Designing a minibinder against a streptococcal LURP-one-related protein

The surface this binder covers is formed mainly by two neighbouring loops of the target, a LURP-one-related family protein from Streptococcus. Both expose aromatic and aliphatic side chains among basic ones, along with backbone available for hydrogen bonding. Nothing here has been assayed: all structures and effects on binding are model predictions.

Target: MKRFEIKQKFWSLAGKFDIKDDDGQLAYQVQGSFLRWPKEFTISDSQGRLVSHIKHHFRLLFPRFTVTFADGRQIIIQKKWSFLKARYDISDFGLKVAGDIWNMNFRLLDQRREVANIHQQWLKIPSTYHLEIADDQLTDLVISLVIAIDYVKSLESRNSSASS

Starting binder, 90 residues: DELFDAELEVELEIDEDGNLVLDFIATFTYEDSNGNRHRVTGRKTFTIPYRLYEGFEDEDEIDELIEYFAKIYMLLFFLYMLAIIAARNQ

Computed backbone of the complex, before any changes:
């Protein structure tokens, strides 16, 4: 069982940030792209090895976000008429999502077995995501998924608060 | 990959005067009456003069400015593609 606490990010200010484990040791580093729009993010492990790449596919109608892992497997986040109805495709990993991904309150299931639990800690400032991961082999997947969802939420929050 | 939707990528440069040079690369995918998929690419360069963003304090303001141009271009590109598709179905 691995546990992480990830502070909700101010993505407008973050060109680069670290994810630390329970012991305070570097576990992942997230780096934003240079000279590309929309900005892309690369997640690397503590040794600098590629874990995943997050890309925002800017589209006229229905934005898509992909998380591409070093082995070529993908997570796809596809907006529909709202992100509450968005499709979250993690079928490359043989897992299902139960719960509310958009509100960061969900579980990952291997068939019927819970292998990860993600929830937002309401009373922390800044807001913090708590991750419980049953299998070390799923850590890269769960971290990358949570970071991607946090990024998507930050973009949606900006759009919702914009005045014309 | 989504049919009848346009996707945009933008490559950025900052020129010697501080202007933001945007290379827009738009793609549109559609399926014809025979079931064949077509992918069309449109390219356009925009330059945002430094004076339009010189007072910006964070990256979000620049991203919003780029997004403004991106939405306009994507709408025009989408309308152009609709016209091309209509002409080919004649």
């Amino acid at each position: 069982m691995k546990r992480f606490e990830i502070k909700q990010k101010f993505w407008s200010l973050a060109g680069k940030f670290d994810i630390k484990d329970d012991d305070g040791q570097l576990a992942y580093q997230v780096q934003g792209s240079f000279l590309r729009w929309p900005k892309e993010f690369t997640i690397s492990d503590s040794q600098g090895r590629l874990v995943s790449h997050i890309k925002h596919h800017f589209r006229l109608l229905f934005p898509r976000f992909t998380v591409t892992f070093a082995d070529g497997r993908q997570i796809i986040i596809q907006k529909k008429w709202s992100f509450l109805k968005a499709r979250y495709d993690i079928s490359d990993f043989g897992l299902k999502v139960a719960g509310d991904i958009w509100n960061m309150n969900f579980r990952l299931l291997d068939q019927r077995r819970e292998v990860a639990n993600i929830h937002q800690q309401w009373l922390k400032i800044p807001s913090t995501y708590h991750l419980e991961i049953a299998d070390d082999q799923l850590t890269d997947l769960v971290i990358s998924l949570v970071i991607a969802i946090d990024y998507v939420k930050s973009l949606e929050s900006r759009n919702s608060s914009a005045s014309s | 990959d989504e049919l009848f939707d346009a996707e945009l990528e933008v490559e950025l440069e900052i020129d010697e005067d501080g202007n933001l040079v945007l290379d827009f690369i738009a793609t549109f995918t559609y399926e014809d009456s025979n079931g064949n998929r077509h992918r069309v690419t449109g390219r356009k360069t925009f330059t945002i003069p430094y004076r339009l963003y010189e007072g910006f304090e964070d990256e979000d303001e620049i991203d919003e400015l780029i997004e403004y141009f991106a939405k306009i271009y994507m709408l025009l590109f989408f309308l152009y593609m609709l016209a091309i598709i209509a002409a080919r179905n004649q």

The binder's first strand makes backbone hydrogen bonds from A6, L8, V10 and L12 to target L60, F58, W37 and L35, respectively. Its first helix lies over target W37, F58 and L60, while acidic side chains reach target K39, K55, R36 and R158. All mutations are in the binder. Each trial is compared with the reference, the best design so far, and only an improvement is carried forward.

Trial 1, D5R/E64V, is predicted to impair binding. Strand residue D5 only grazes target R59, and arginine finds no stable partner, perhaps repelled by this basic patch. On the helix, V64 gains contact with target R158 and A162, but binder A6 and F78 both lose their hold on target L60.

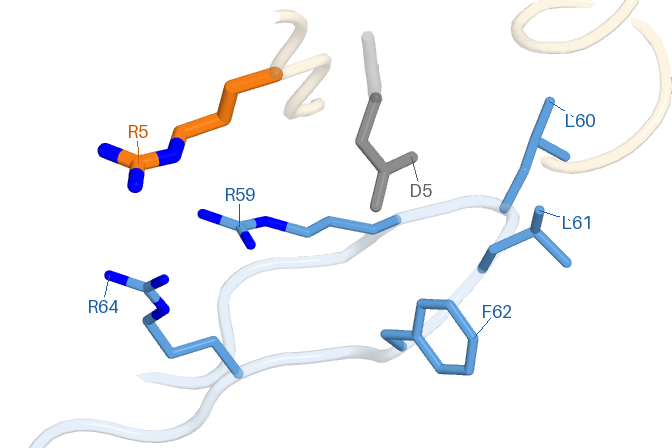
D5R near target R59, L60, L61, F62 and R64, with the old side chain gray, the new one orange and target residues blue. These views use one predicted model apiece and draw its polar contacts as dashes; the text follows the consensus of the predictions, so the two can differ.

In trial 2, E67R/A70L, predicted affinity is much lower. Both helix positions originally rest on target W37, with A70 also touching F58. The mutant cannot be placed reliably, so crowding of these rings is only a conjecture.

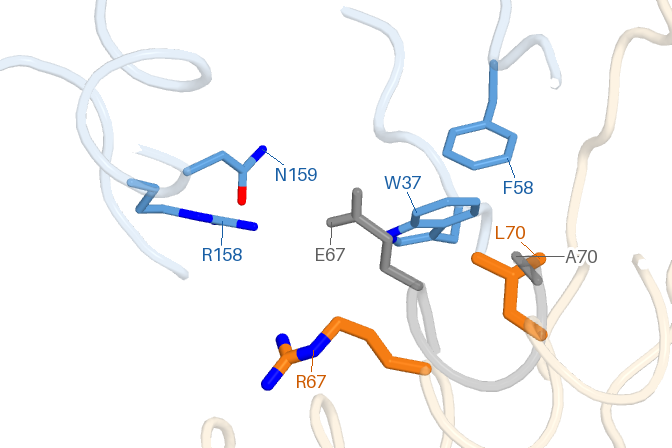
E67R/A70L with target W37, F58, R158 and N159.

Trial 3, E9R/D63E, is predicted to improve binding and becomes the reference. On the strand, R9 gives up a salt bridge to target K55 and merely brushes W37 and P38. On the helix, E63 keeps the bridge to target R158, adds one to K39 and lies against W37. Glutamate's extra reach is a plausible cause, although the mutations are not tested separately.

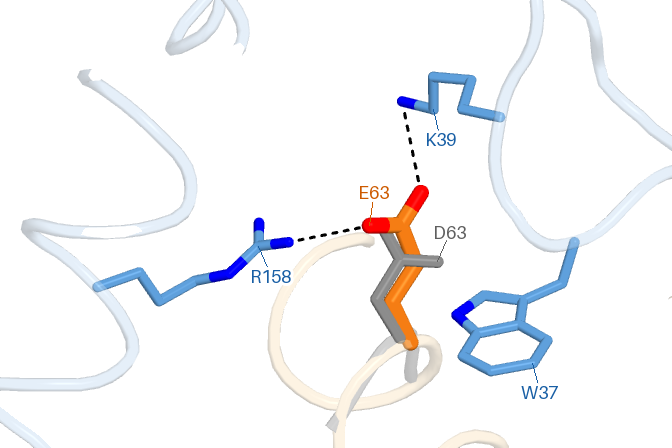
D63E with target W37, K39 and R158.

With D60T/E63I in trial 4, predicted affinity is lower. Both helix carboxylates had paired with target R158, and E63 with K39 too; neither replacement makes a lasting contact. New salt bridges from binder D1 and E2 to target R59 and K80 apparently do not compensate.

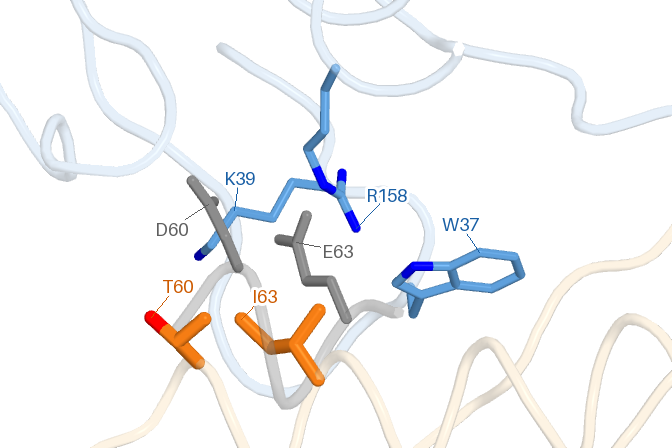
D60T/E63I with target W37, K39 and R158.

Trial 5, E11K/F78L, is predicted to be damaging. Strand residue E11 hardly touches target L35, whereas lysine lies against R36, bringing like charges close. Helix residue 78 still meets target L60 as leucine, but binder A6 loses its backbone bond there. Either change could be responsible.

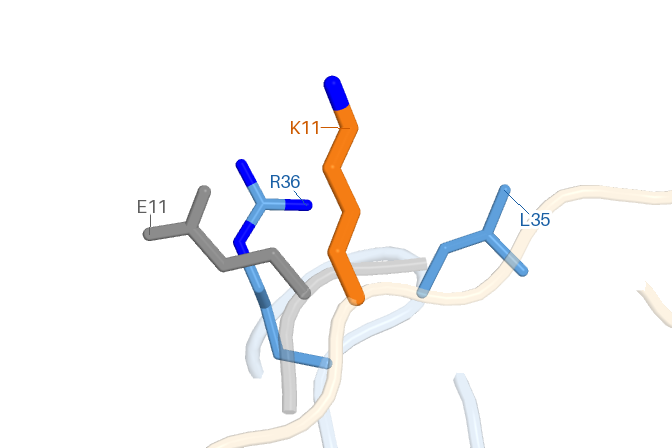
E11K with target L35 and R36.

Trial 6, V10W/F78L, is predicted to impair binding severely. Tryptophan keeps valine's backbone bond and packing with target W37 and also reaches F58, while L78 stays on L60. However, binder A6 again loses its backbone bond, and binder L12 moves from target L35 and R36 onto W37. The large ring may disturb how the strand sits.

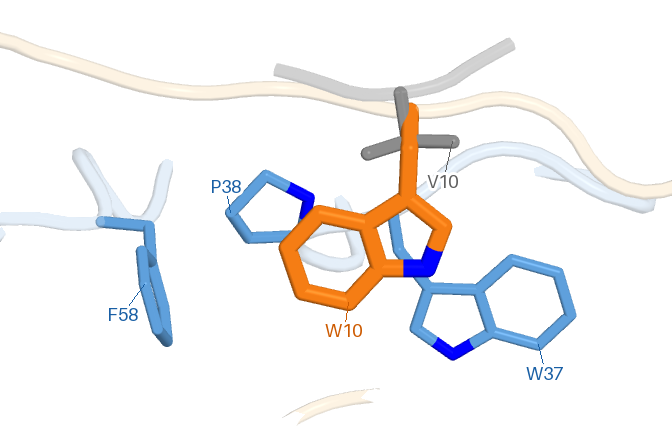
V10W with target W37, P38 and F58.

For A6E/V10I in trial 7, predicted affinity falls. I10 meets target W37 just as valine does. E6 bonds to the backbone of target L60 through its side chain, replacing the main-chain pairing, and binder E7 and M74 no longer rest on target R59. That end of the strand seems less well seated.

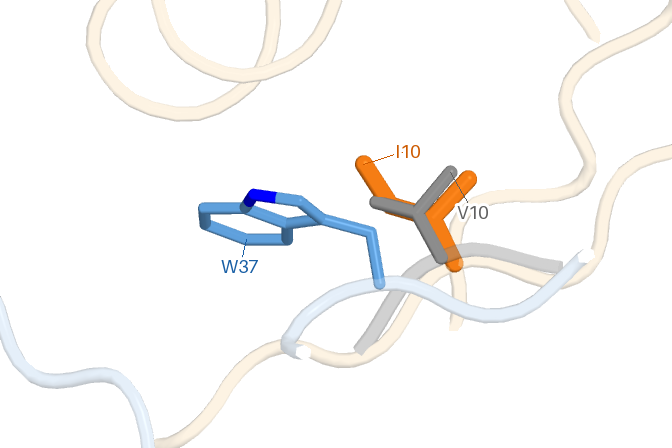
V10I beside target W37.

Trial 8, E11I/L12G, is predicted to be advantageous and gives a new reference. Where E11 only skimmed target L35, isoleucine lies against R36, whose aliphatic stem can suit a nonpolar partner. G12 gives up leucine's packing on target L35 and R36 but retains the backbone bond to L35. The binder shifts: its E2 meets target F62, and its D5 trades a salt bridge with R59 for hydrogen bonds to the backbone of L60 and L61. The benefit may come from this repositioning.

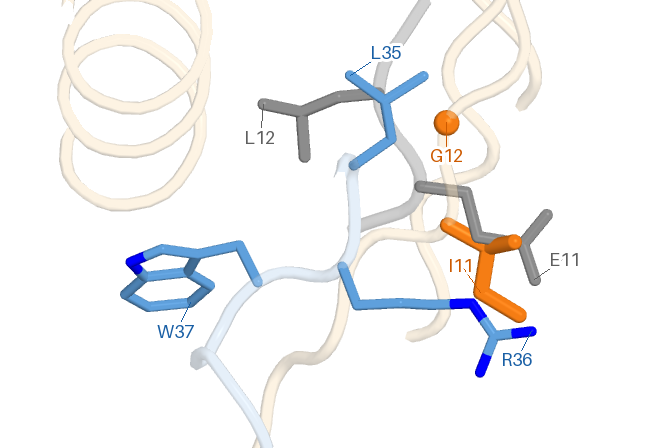
E11I/L12G with target L35, R36 and W37.

In trial 9, E59N/A70R, predicted affinity drops sharply. The two helix positions keep their partners, target F34 and W37 respectively. Further away, binder L8 loses its backbone bond to target F58, and binder E2 and D5 let go of F62. A bulky residue at 70 could be levering the binder out of place, though the lost charge at 59 may also matter.

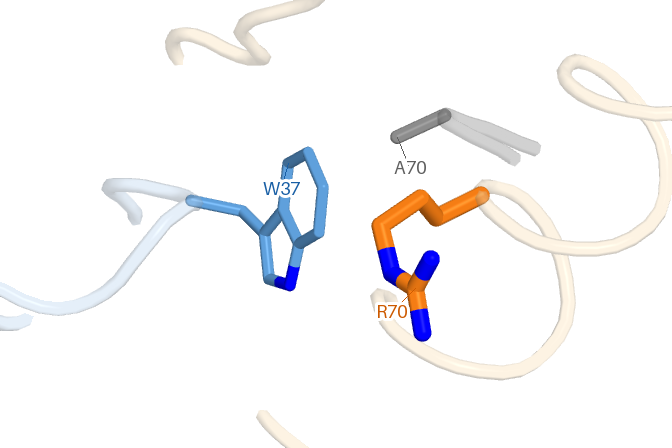
A70R beside target W37.

Trial 10, D5W/V10L, is predicted to weaken binding. D5 had been hydrogen bonding to the backbone of target L60, L61 and F62; tryptophan simply rests on R59. L10 preserves valine's contacts with target W37, so losing the aspartate's bonds is the more visible explanation.

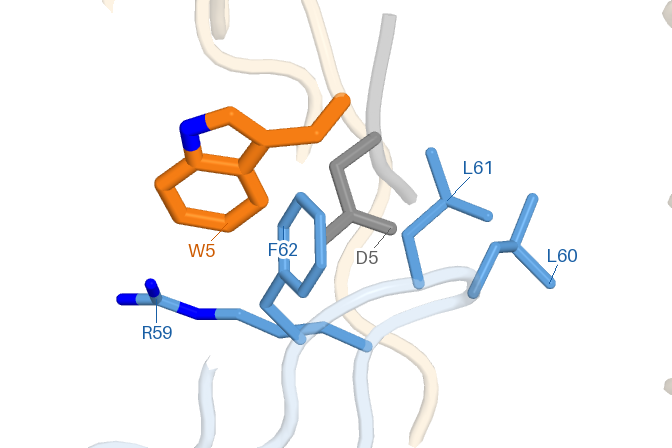
D5W with target R59, L60, L61 and F62.

With L8V/E67G in trial 11, predicted affinity is higher, and this becomes the reference. Strand residue 8 keeps its backbone bond to target F58, while its side chain switches from W37 to F58. On the helix, glycine all but abandons glutamate's contact with target W37. Binder K71 and M74 gain contacts with target F58 and R59, respectively, suggesting that smaller side chains let the helix settle against this loop.

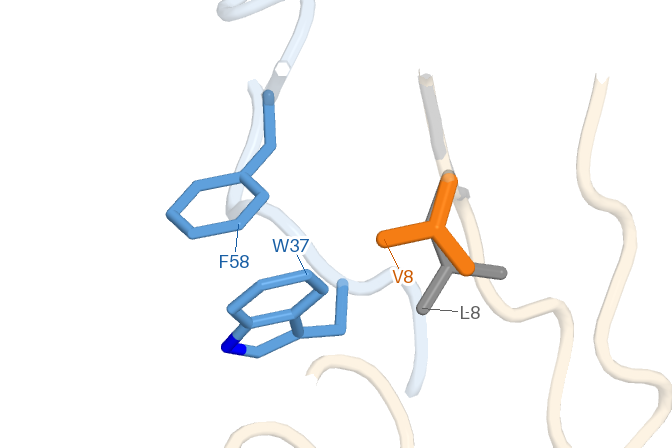
L8V with target W37 and F58.

Trial 12, E2Q/E7H, is predicted to impair binding. In the binder's N-terminal loop, E2 had touched target F62 and paired with K80; glutamine does neither. On the strand, H7 still lies against target R59 but lacks glutamate's salt bridge and its contact with H57. Binder D5 also loses its bonds to target L60 and L61. Neutralizing this end probably loosens it.

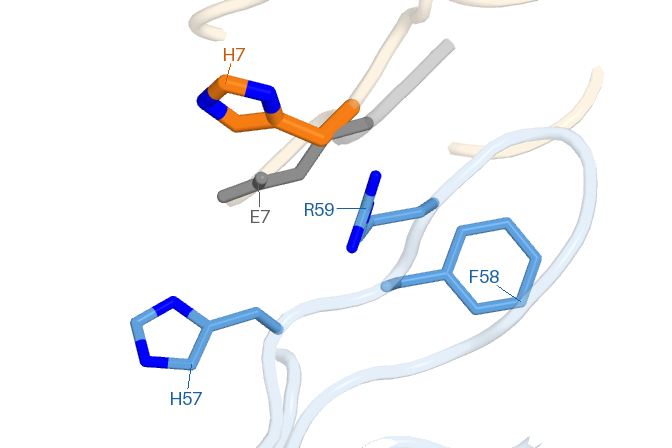
E7H with target H57, F58 and R59.

Trial 13, V10F/K71L, is predicted to be very damaging. Strand residue V10 and helix residue K71 both contact target W37 in the reference, and K71 also touches F58. No trustworthy binding pose emerges for the mutant, so contacts cannot explain the result, although it fits a poor tolerance for bulk at 10.

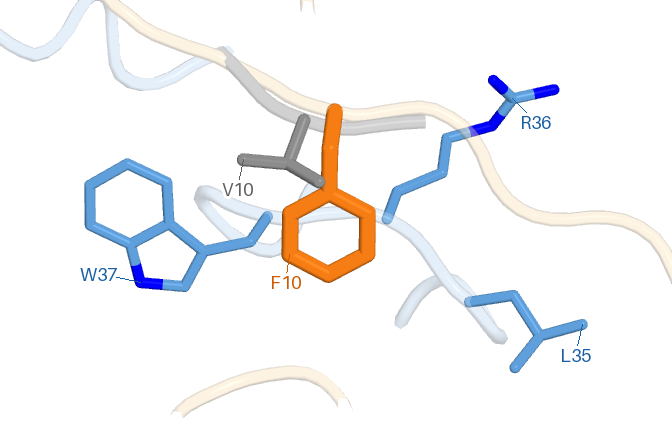
V10F with target L35, R36 and W37.

For A70L/K71Y in trial 14, predicted affinity is far lower. L70 remains on target W37, but tyrosine loses lysine's contacts with W37 and F58, and binder I66 also leaves W37. This helix face seems to accommodate larger groups poorly, though neither mutation can be blamed alone.

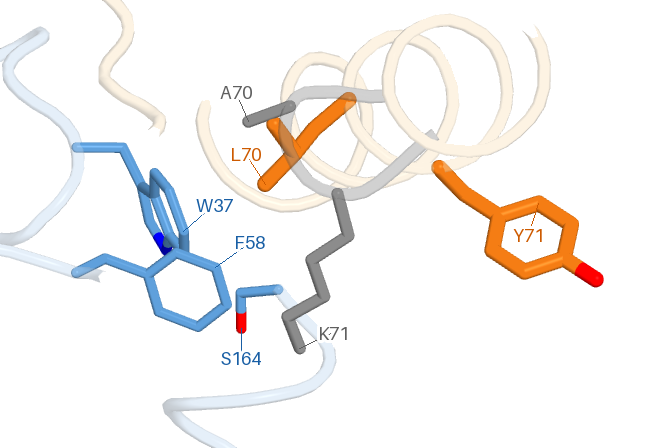
A70L/K71Y with target W37, F58 and S164.

Trial 15, G12V/E13Y, is predicted to impair binding greatly. V12 keeps the backbone bond to target L35 and adds side-chain packing there, but loses glycine's backbone bond to R36. Y13 makes no stable contact where glutamate grazed L35. Further along the strand, binder I14 comes away from target F34 and L35, suggesting that a side chain at 12 obstructs this close approach.

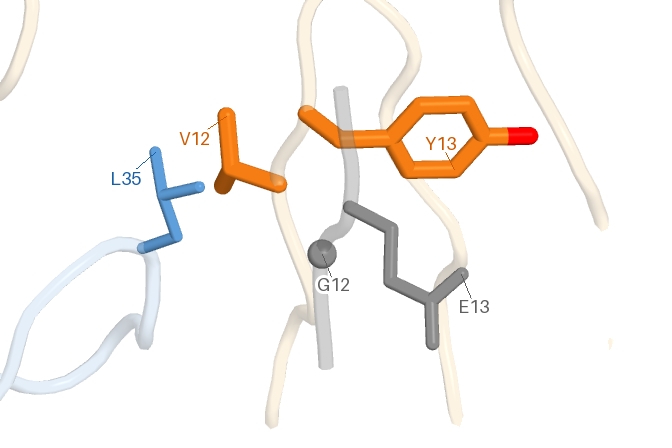
G12V/E13Y beside target L35.

In trial 16, L20V/E59Q, predicted affinity is markedly lower. Position 20, on the second strand, scarcely reaches target L35 with either residue. Q59 stays on target F34 but lacks glutamate's salt bridge to K39, and the distant bridges from binder D1 and E2 disappear. The lost charge may contribute, as may altered packing within the binder.

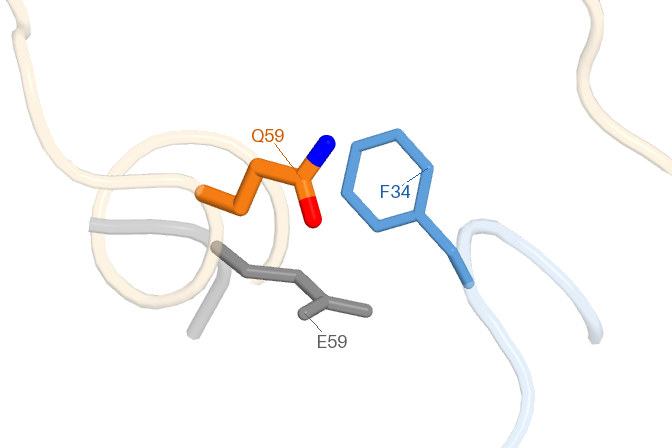
E59Q beside target F34, with the old binder superimposed on the new pose.

Trial 17, D5W/E63A, is predicted to be damaging. Tryptophan again exchanges hydrogen bonds to the backbone of target L60, L61 and F62 for contact with R59. A63 touches target L13 instead of W37 and K39, and binder D1 and E2 lose their bridges to target R64 and K80. Both mutations remove an acid from beside a basic surface, which probably contributes.

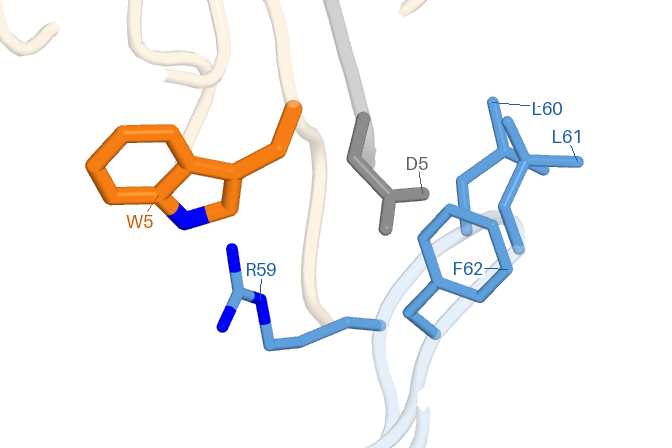
D5W with target R59, L60, L61 and F62.

The best design is therefore that of trial 11, carrying L8V/E9R/E11I/L12G/D63E/E67G. Its predicted affinity is much higher than that of the starting binder, and its interface is modelled with confidence.

Final binder: DELFDAEVRVIGEIDEDGNLVLDFIATFTYEDSNGNRHRVTGRKTFTIPYRLYEGFEDEDEIEELIGYFAKIYMLLFFLYMLAIIAARNQ

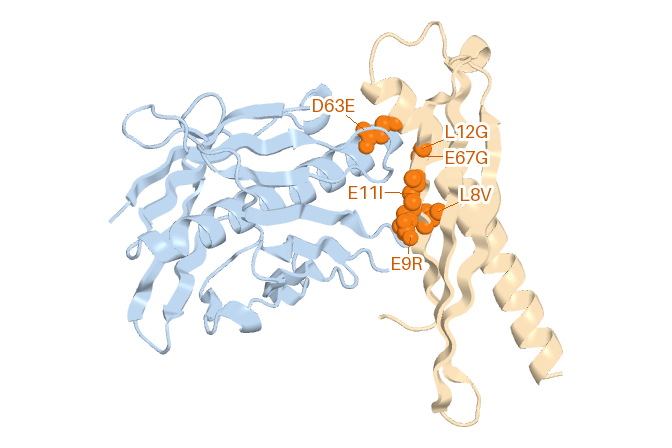
The final complex, with the target pale blue, the binder pale orange and side chains that differ from the start as orange spheres.

The predictions favor a strand whose backbone pairs with target L60, F58, W37 and L35 through binder positions 6, 8, 10 and 12. Small side chains suit these places: alanine, valine, valine and glycine, respectively. Isoleucine at 11 and 14 covers target R36, F34 and L35. On the helix, the preferred arrangement has I66, A70 and K71 against target W37, small G67 nearby, and M74, L75 and F78 around target L60.

Around this core, the predictions favor acids: binder D1, E2 and E7 facing target R59, R64 and K80, D5 bonding to the backbone of target L60 to F62, and E59 and E63 beside target K39. They disfavor removing those acids, enlarging position 10 or 70, or placing valine at 12 in the shifted pose. Because every trial changes a pair of residues, these preferences remain inferences about the individual positions.